# Refining a nanobody against a probable dihydroneopterin aldolase

The target was a probable dihydroneopterin aldolase from *Chlamydia muridarum*.

Target sequence: MYRLDVTNFRVWVSIGVSEQERYHKQPILVSVSLVFREEPKVCSTDEISDGICYAALVSLIEQTAANHPCALLERLAKVLLEKLEESLAQFVCKIDLRVSKERPPIPNLLSPVSFSISKEVP

Starting nanobody, numbered sequentially rather than by an antibody scheme: QWQLVESGGGLVQAGGSLRLSCTASGFTFSIYNMGWYRQTAGNEREWVAFITPGGITNYADSVKGRFTISRDNAKNTVYLQMNSLKPEDTAVYYCAAAITVGGLTNPRYYKYWGQGTPVTVSS

Modelled complex:
Amino acid sequence: MYRLDVTNFRVWVSIGVSEQERYHKQPILVSVSLVFREEPKVCSTDEISDGICYAALVSLIEQTAANHPCALLERLAKVLLEKLEESLAQFVCKIDLRVSKERPPIPNLLSPVSFSISKEVP
Amino acid sequence: QWQLVESGGGLVQAGGSLRLSCTASGFTFSIYNMGWYRQTAGNEREWVAFITPGGITNYADSVKGRFTISRDNAKNTVYLQMNSLKPEDTAVYYCAAAITVGGLTNPRYYKYWGQGTPVTVSS
């Protein structure tokens, strides 16, 4: 099995149920795990043309999130997954996505609140 | 309907400079990778440069240090600044757009293409 993980990439998004919460962008952590259909050519060739461009991947995540103000983590995750699938369908057979609200407005909650999706890519 | 329109091509003497522009419409430019390709008669398109939505750039070895790709997401425009031009840079230059994050130096993964702008570099 060949897997690429991008863990806790921070994006600044307008998200929240209330207008006050959406007024200032807040940090959301995005984690993606990609299972490849086969051994990536870059494993043998070390050629940039044969692999996933990490800069392009995180740019897609960041710009997609910035373009989609929303109320709920679940909606943001769905939108991100759709773009990731469109971008990666030729290379991967599975996408695991997690989005975390880094600073939930809940007293004494010390950890991010997260939503995760796992999808097989046909 | 999507569109990519290149401009800025022309005739220039060796050692000169040109700036190409490509303006996009009909898709969400800010999430696409943008690339420049060039083609001479009888040959396949050659990758020149790409730029990610976030502004990270990559260049073919033949143009490193001479060409600079940039983008302005507010204007839906990608640029190619070509300095120190050589006769071997003579080609039709195409801009292209890809949502994929793999294979960005391979023209088959670019979904949208401009019509091309010719560049001629005389010796």

Every structure and outcome here reflects how a computational model saw the interface, and none came from an experiment.

## 1. p.Ile99Leu

The first design, p.Ile99Leu in CDR3, scored level with its parent, the starting nanobody, and was not kept. Either side chain lay against target Glu86, while the backbone hydrogen-bonded to target Ser87. Moving the branch point of this aliphatic residue apparently mattered little.

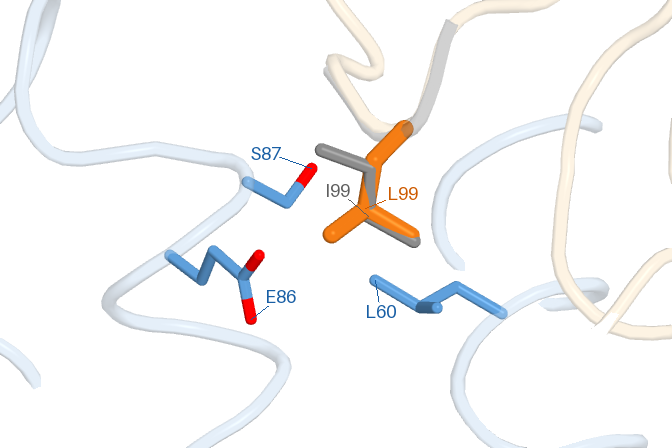
The p.Ile99Leu substitution, with the old side chain in gray, the new one in orange, and target Leu60, Glu86 and Ser87 in blue. Here and below, any dashes link polar atoms that lie close in one sampled model; the text counts only contacts that most of the models share.

## 2. p.Gly54Tyr and p.Thr100Asn

Together, p.Gly54Tyr in CDR2 and p.Thr100Asn in CDR3 were predicted to destabilize the complex severely. In the parent, the Gly54 backbone hydrogen-bonded to target Ser59, and Thr100 to the backbone of target Ser87. The new design could not be placed reliably on the target. An aromatic ring may have crowded the helix bearing Ser59, or asparagine may have fitted poorly, but their effects could not be separated.

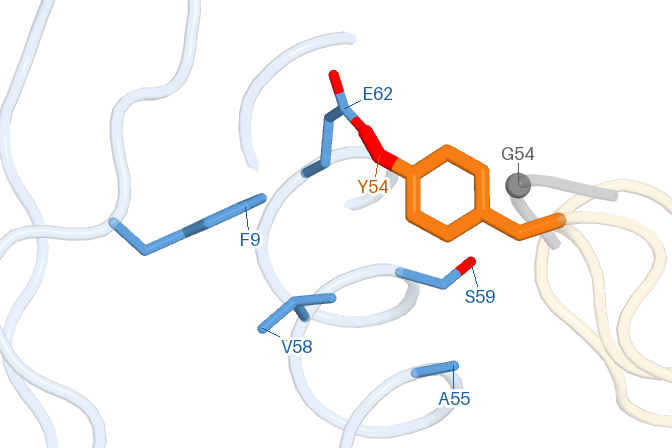
The p.Gly54Tyr substitution with target Phe9, Ala55, Val58, Ser59 and Glu62.

## 3. p.Ile99Leu and p.Thr100Phe

Pairing p.Ile99Leu with p.Thr100Phe gave a design that scored far below the parent. Both positions had hydrogen-bonded to target Ser87, but the new arrangement was too uncertain to assign contacts. Because leucine alone had been neutral, suspicion fell on phenylalanine.

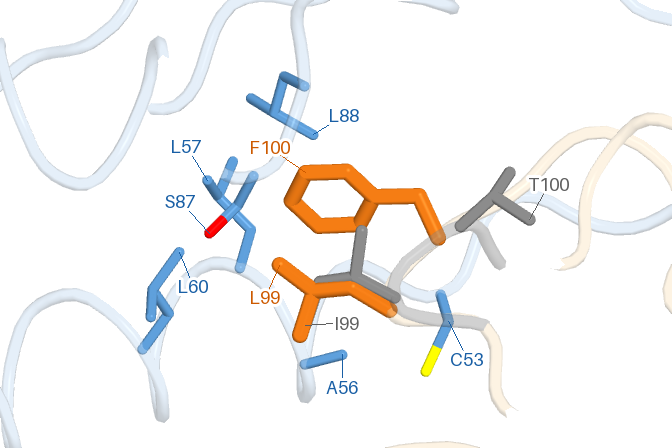
The p.Ile99Leu and p.Thr100Phe substitutions, with the parent overlaid on the new pose, among target residues including Leu60, Ser87 and Leu88.

## 4. p.Ile99Thr

The p.Ile99Thr substitution was predicted to weaken binding. Threonine only grazed target Glu86 and Ser87, where isoleucine had provided packing and a backbone hydrogen bond. Farther away, binder Ser30 lost its hydrogen bond to target Asn67, and binder Ile31 and Pro53 lost their packing against target Gln63. New contacts from binder Thr100 to target Phe91 and binder Thr105 to target Ser49 did not compensate. Position 99 seemed to need a larger, more hydrophobic side chain.

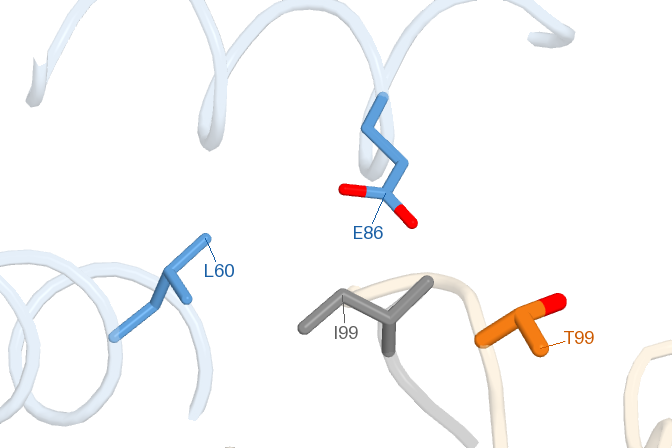
The p.Ile99Thr substitution with target Leu60 and Glu86.

## 5. p.Thr100Phe

On its own, p.Thr100Phe was predicted to impair binding greatly, so it was enough to account for design 3. No dependable binding mode emerged. Phenylalanine lacks the hydroxyl that Thr100 offered to the backbone of target Ser87, and its ring may also have been too large for such a close approach.

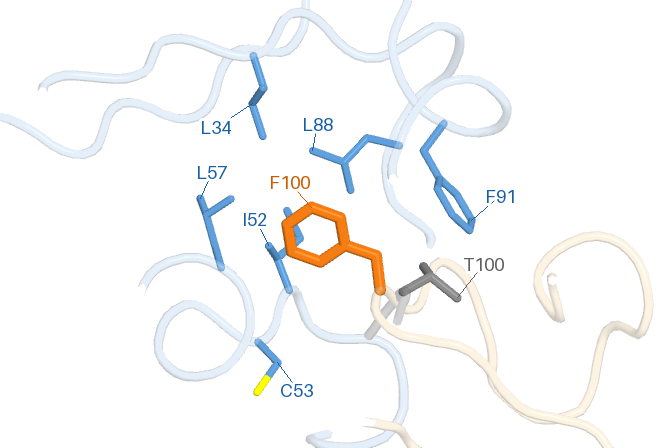
The p.Thr100Phe substitution, with the parent overlaid on the new pose, among target residues including Ile52, Leu88 and Phe91.

## 6. p.Gly54Leu

With p.Gly54Leu, the design scored far below the parent. Glycine had brought its backbone within hydrogen-bonding reach of target Ser59, whereas the leucine design had no well-defined position on the target. There was probably little room for a bulky side chain here, which would also fit the tyrosine in design 2.

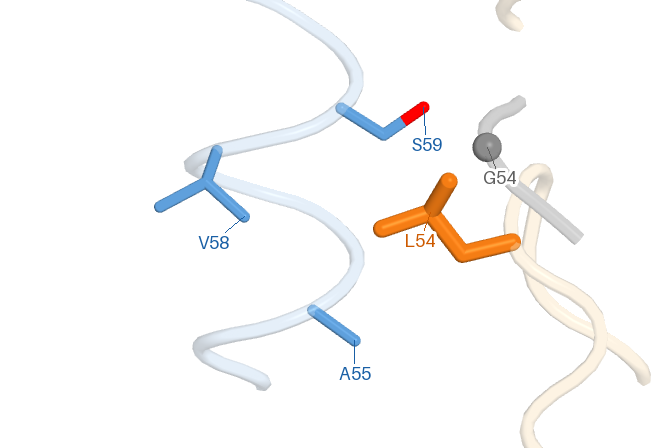
The p.Gly54Leu substitution with target Ala55, Val58 and Ser59.

## 7. p.Thr52Leu

In CDR2, p.Thr52Leu was predicted to destabilize the complex. Leucine still rested on target Ala55 and Ala56 but could not reproduce threonine's hydrogen bond to target Ser59. Binder Phe50, Gly54 and Ile56 also lost their respective contacts with target Cys53, Ser59 and Ala55. This wider disruption suggested that leucine's branched tip had nudged the loop out of place.

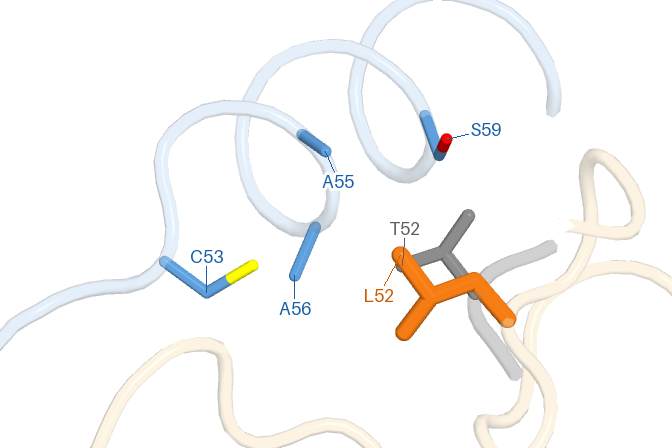
The p.Thr52Leu substitution with target Cys53, Ala55, Ala56 and Ser59.

## 8. p.Ile99Leu and p.Gly102Ile

The combination of p.Ile99Leu and p.Gly102Ile scored slightly above the parent, and both CDR3 substitutions were carried forward. Gly102 had only skimmed target Gly51, Ile52 and Phe91, whereas isoleucine nestled against them and reached target Leu88. Next door, binder Gly103 gained a hydrogen bond between its backbone and that of target Ser49. Binder Leu99 preserved the earlier contacts and added packing against target Ser87. Since p.Ile99Leu alone had been neutral, the small gain probably came from Ile102 covering a hydrophobic patch.

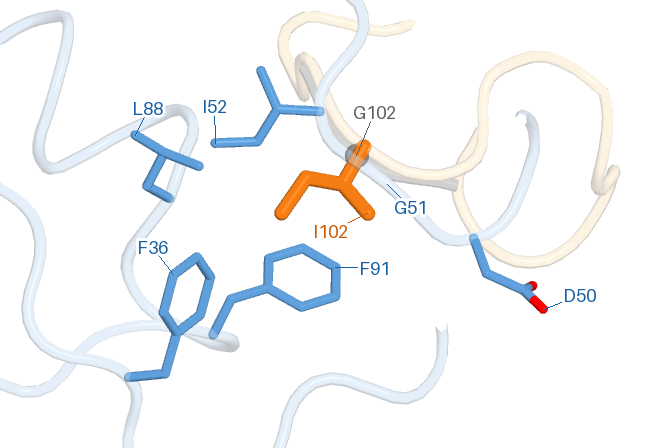
The p.Gly102Ile substitution with target Phe36, Asp50, Gly51, Ile52, Leu88 and Phe91.

## 9. p.Thr52Trp

Introduced into the new parent, p.Thr52Trp was predicted to weaken binding sharply. Threonine had fitted against target Ala55, Ala56 and Ser59, but with tryptophan the nanobody's placement became unreliable. The large, rigid indole was probably more than the space beside this helix could hold.

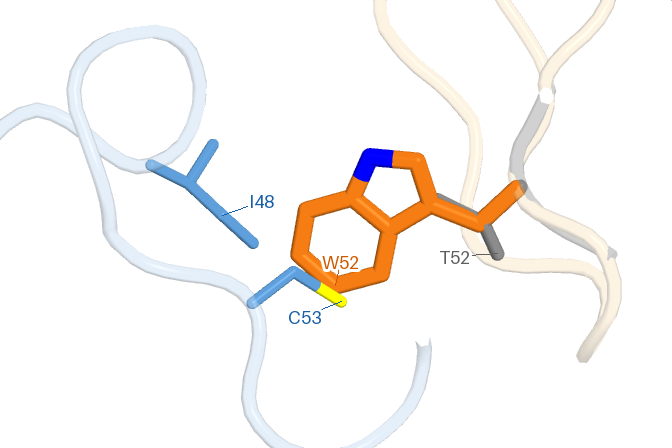
The p.Thr52Trp substitution, with the parent overlaid on the new pose, alongside target Ile48 and Cys53.

## 10. p.Tyr32Asp

The CDR1 substitution p.Tyr32Asp was predicted to impair binding. Tyrosine had only brushed target Glu86, and aspartate made no consistent target contact. Binder Leu99 gained packing against target Leu60 while binder Ile31 lost it, and the bond from binder Gly103 to target Ser49 disappeared. The ring may have supported the loops, or the new negative charge may have been repelled by Glu86.

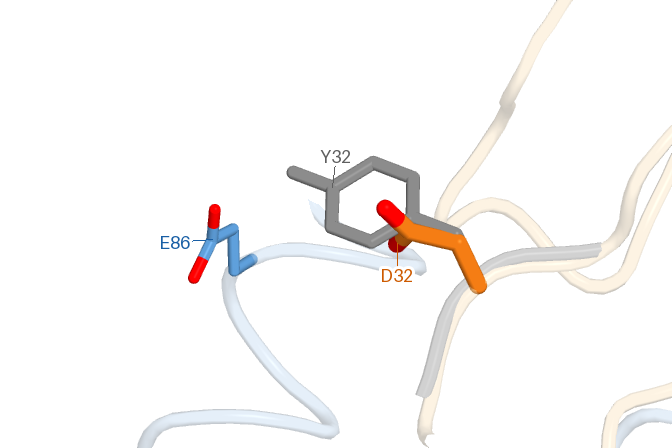
The p.Tyr32Asp substitution with target Glu86.

## 11. p.Ile31Leu and p.Phe50Met

A design carrying p.Ile31Leu in CDR1 and p.Phe50Met in CDR2 scored far below the parent. Ile31 had lain against target Leu60, Gln63, Thr64 and Lys83, and Phe50 against target Cys53. Although both replacements were hydrophobic, the resulting pose was too uncertain to interpret, and neither could be singled out as the cause.

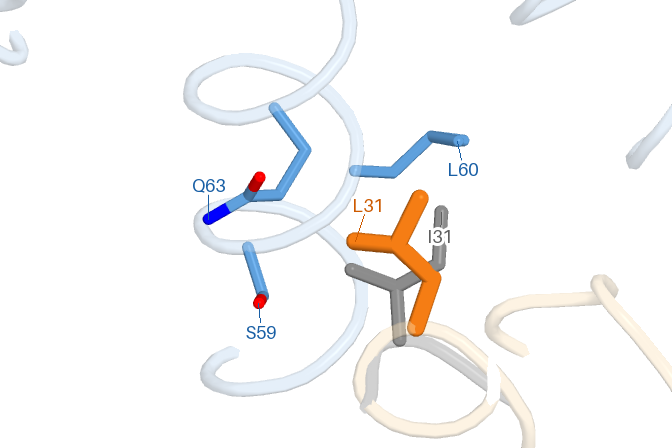
The p.Ile31Leu substitution, with the parent overlaid on the new pose, alongside target Ser59, Leu60 and Gln63.

## 12. p.Thr52Met

Predicted binding was essentially unchanged by p.Thr52Met, so the parent was retained. Methionine kept the packing against target Ala55 and Ala56 but gave up the hydrogen bond to target Ser59. Elsewhere in the binder, Leu99 and Leu104 gained contacts while Ile56, Val101 and Ile102 lost some. The hydrogen bond from position 52 thus appeared dispensable. Flexible, unbranched methionine may have adapted where leucine and tryptophan could not, although leucine was tried in an earlier parent.

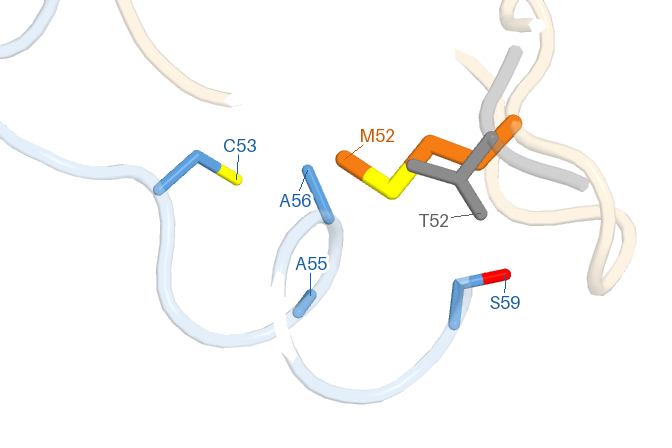
The p.Thr52Met substitution with target Cys53, Ala55, Ala56 and Ser59.

## 13. p.Ile31Glu

The p.Ile31Glu substitution was predicted to strengthen binding, and this design became the parent. Glutamate gave up isoleucine's contacts with target Leu60 and Thr64 but stayed against target Gln63, adding a hydrogen bond to target Asn67 and a salt bridge with target Lys83. Binder Leu99 also came to rest against that lysine. A carboxylate likely suited this polar, positively charged spot better than a hydrocarbon did.

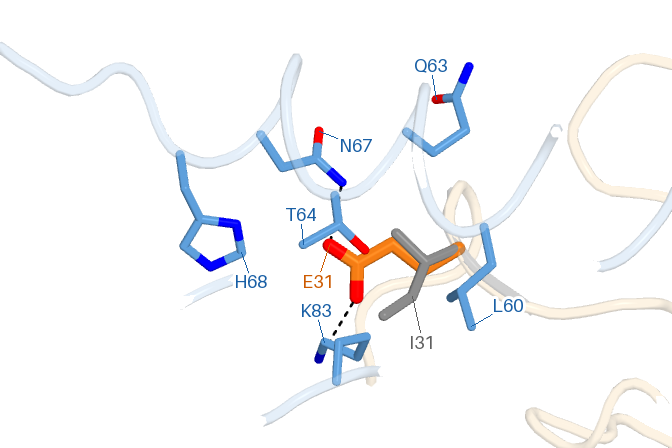
The p.Ile31Glu substitution with target Leu60, Gln63, Thr64, Asn67, His68 and Lys83.

## 14. p.Ile56Ser

In CDR2, p.Ile56Ser was predicted to improve binding and was carried forward. Isoleucine had leaned on target Ala55, which serine scarcely reached, and no new contact appeared elsewhere. The contacts therefore did not explain the gain.

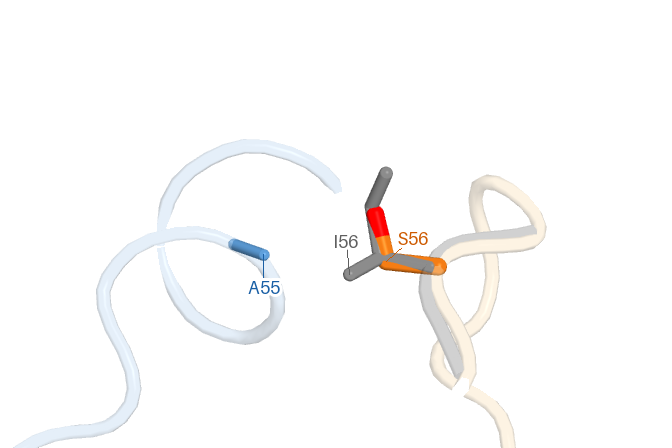
The p.Ile56Ser substitution with target Ala55.

## 15. p.Thr105Ser

The p.Thr105Ser design scored about the same as the parent and was not adopted. Removing the methyl group from this CDR3 residue reduced its packing against target Ser49 to a glancing touch, suggesting that this contact contributed little.

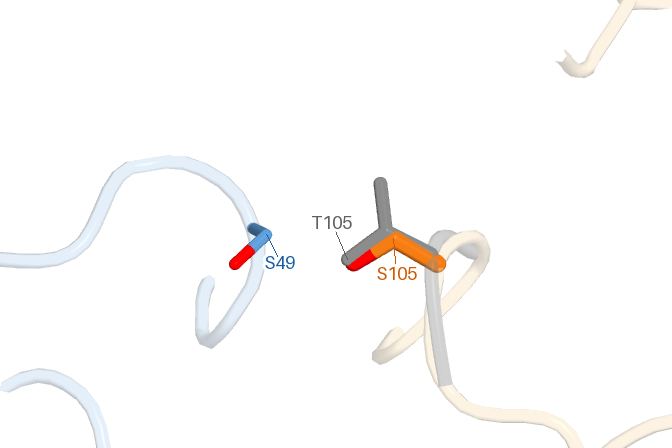
The p.Thr105Ser substitution with target Ser49.

## The final design

Design 14 was the best overall and scored far above the starting nanobody. It carried p.Ile31Glu, p.Ile56Ser, p.Ile99Leu and p.Gly102Ile, and its interface was predicted with confidence.

Final sequence: QWQLVESGGGLVQAGGSLRLSCTASGFTFSEYNMGWYRQTAGNEREWVAFITPGGSTNYADSVKGRFTISRDNAKNTVYLQMNSLKPEDTAVYYCAAALTVIGLTNPRYYKYWGQGTPVTVSS

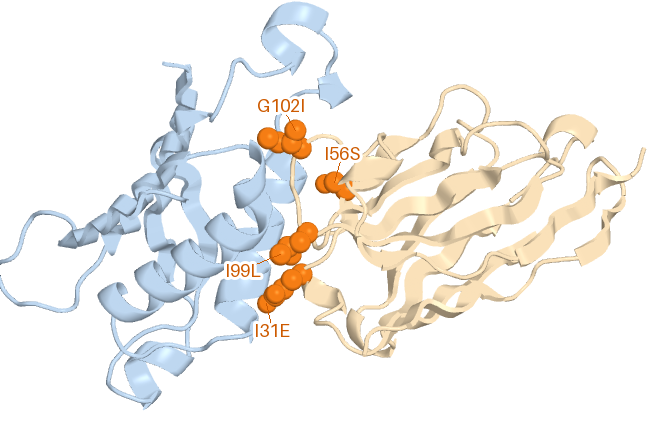
The whole final complex, with the target in pale blue, the nanobody in pale orange, and side chains that differ from the start as orange spheres.

## What this target wants from a binder

In CDR3, the predictions favored aliphatic side chains over the target's hydrophobic surface. Binder Val101 met target Ala56, Leu57 and Leu88 and formed a backbone hydrogen bond with target Cys53, while binder Ile102 covered target Ile52, Leu88 and Phe91. Leucine or isoleucine at binder position 99 and threonine at 100 maintained the hydrogen bonds to target Ser87.

In CDR1, they favored glutamate at 31, facing target Asn67 and Lys83, with tyrosine retained at 32. Along the target helix from Ala55 to Ser59, CDR2 fared best with threonine or methionine at 52, glycine at 54 and a small, polar serine at 56.

The predictions argued against bulky residues at binder position 54, leucine or tryptophan at 52, aspartate at 32, threonine at 99, phenylalanine at 100, and the pairing of leucine at 31 with methionine at 50.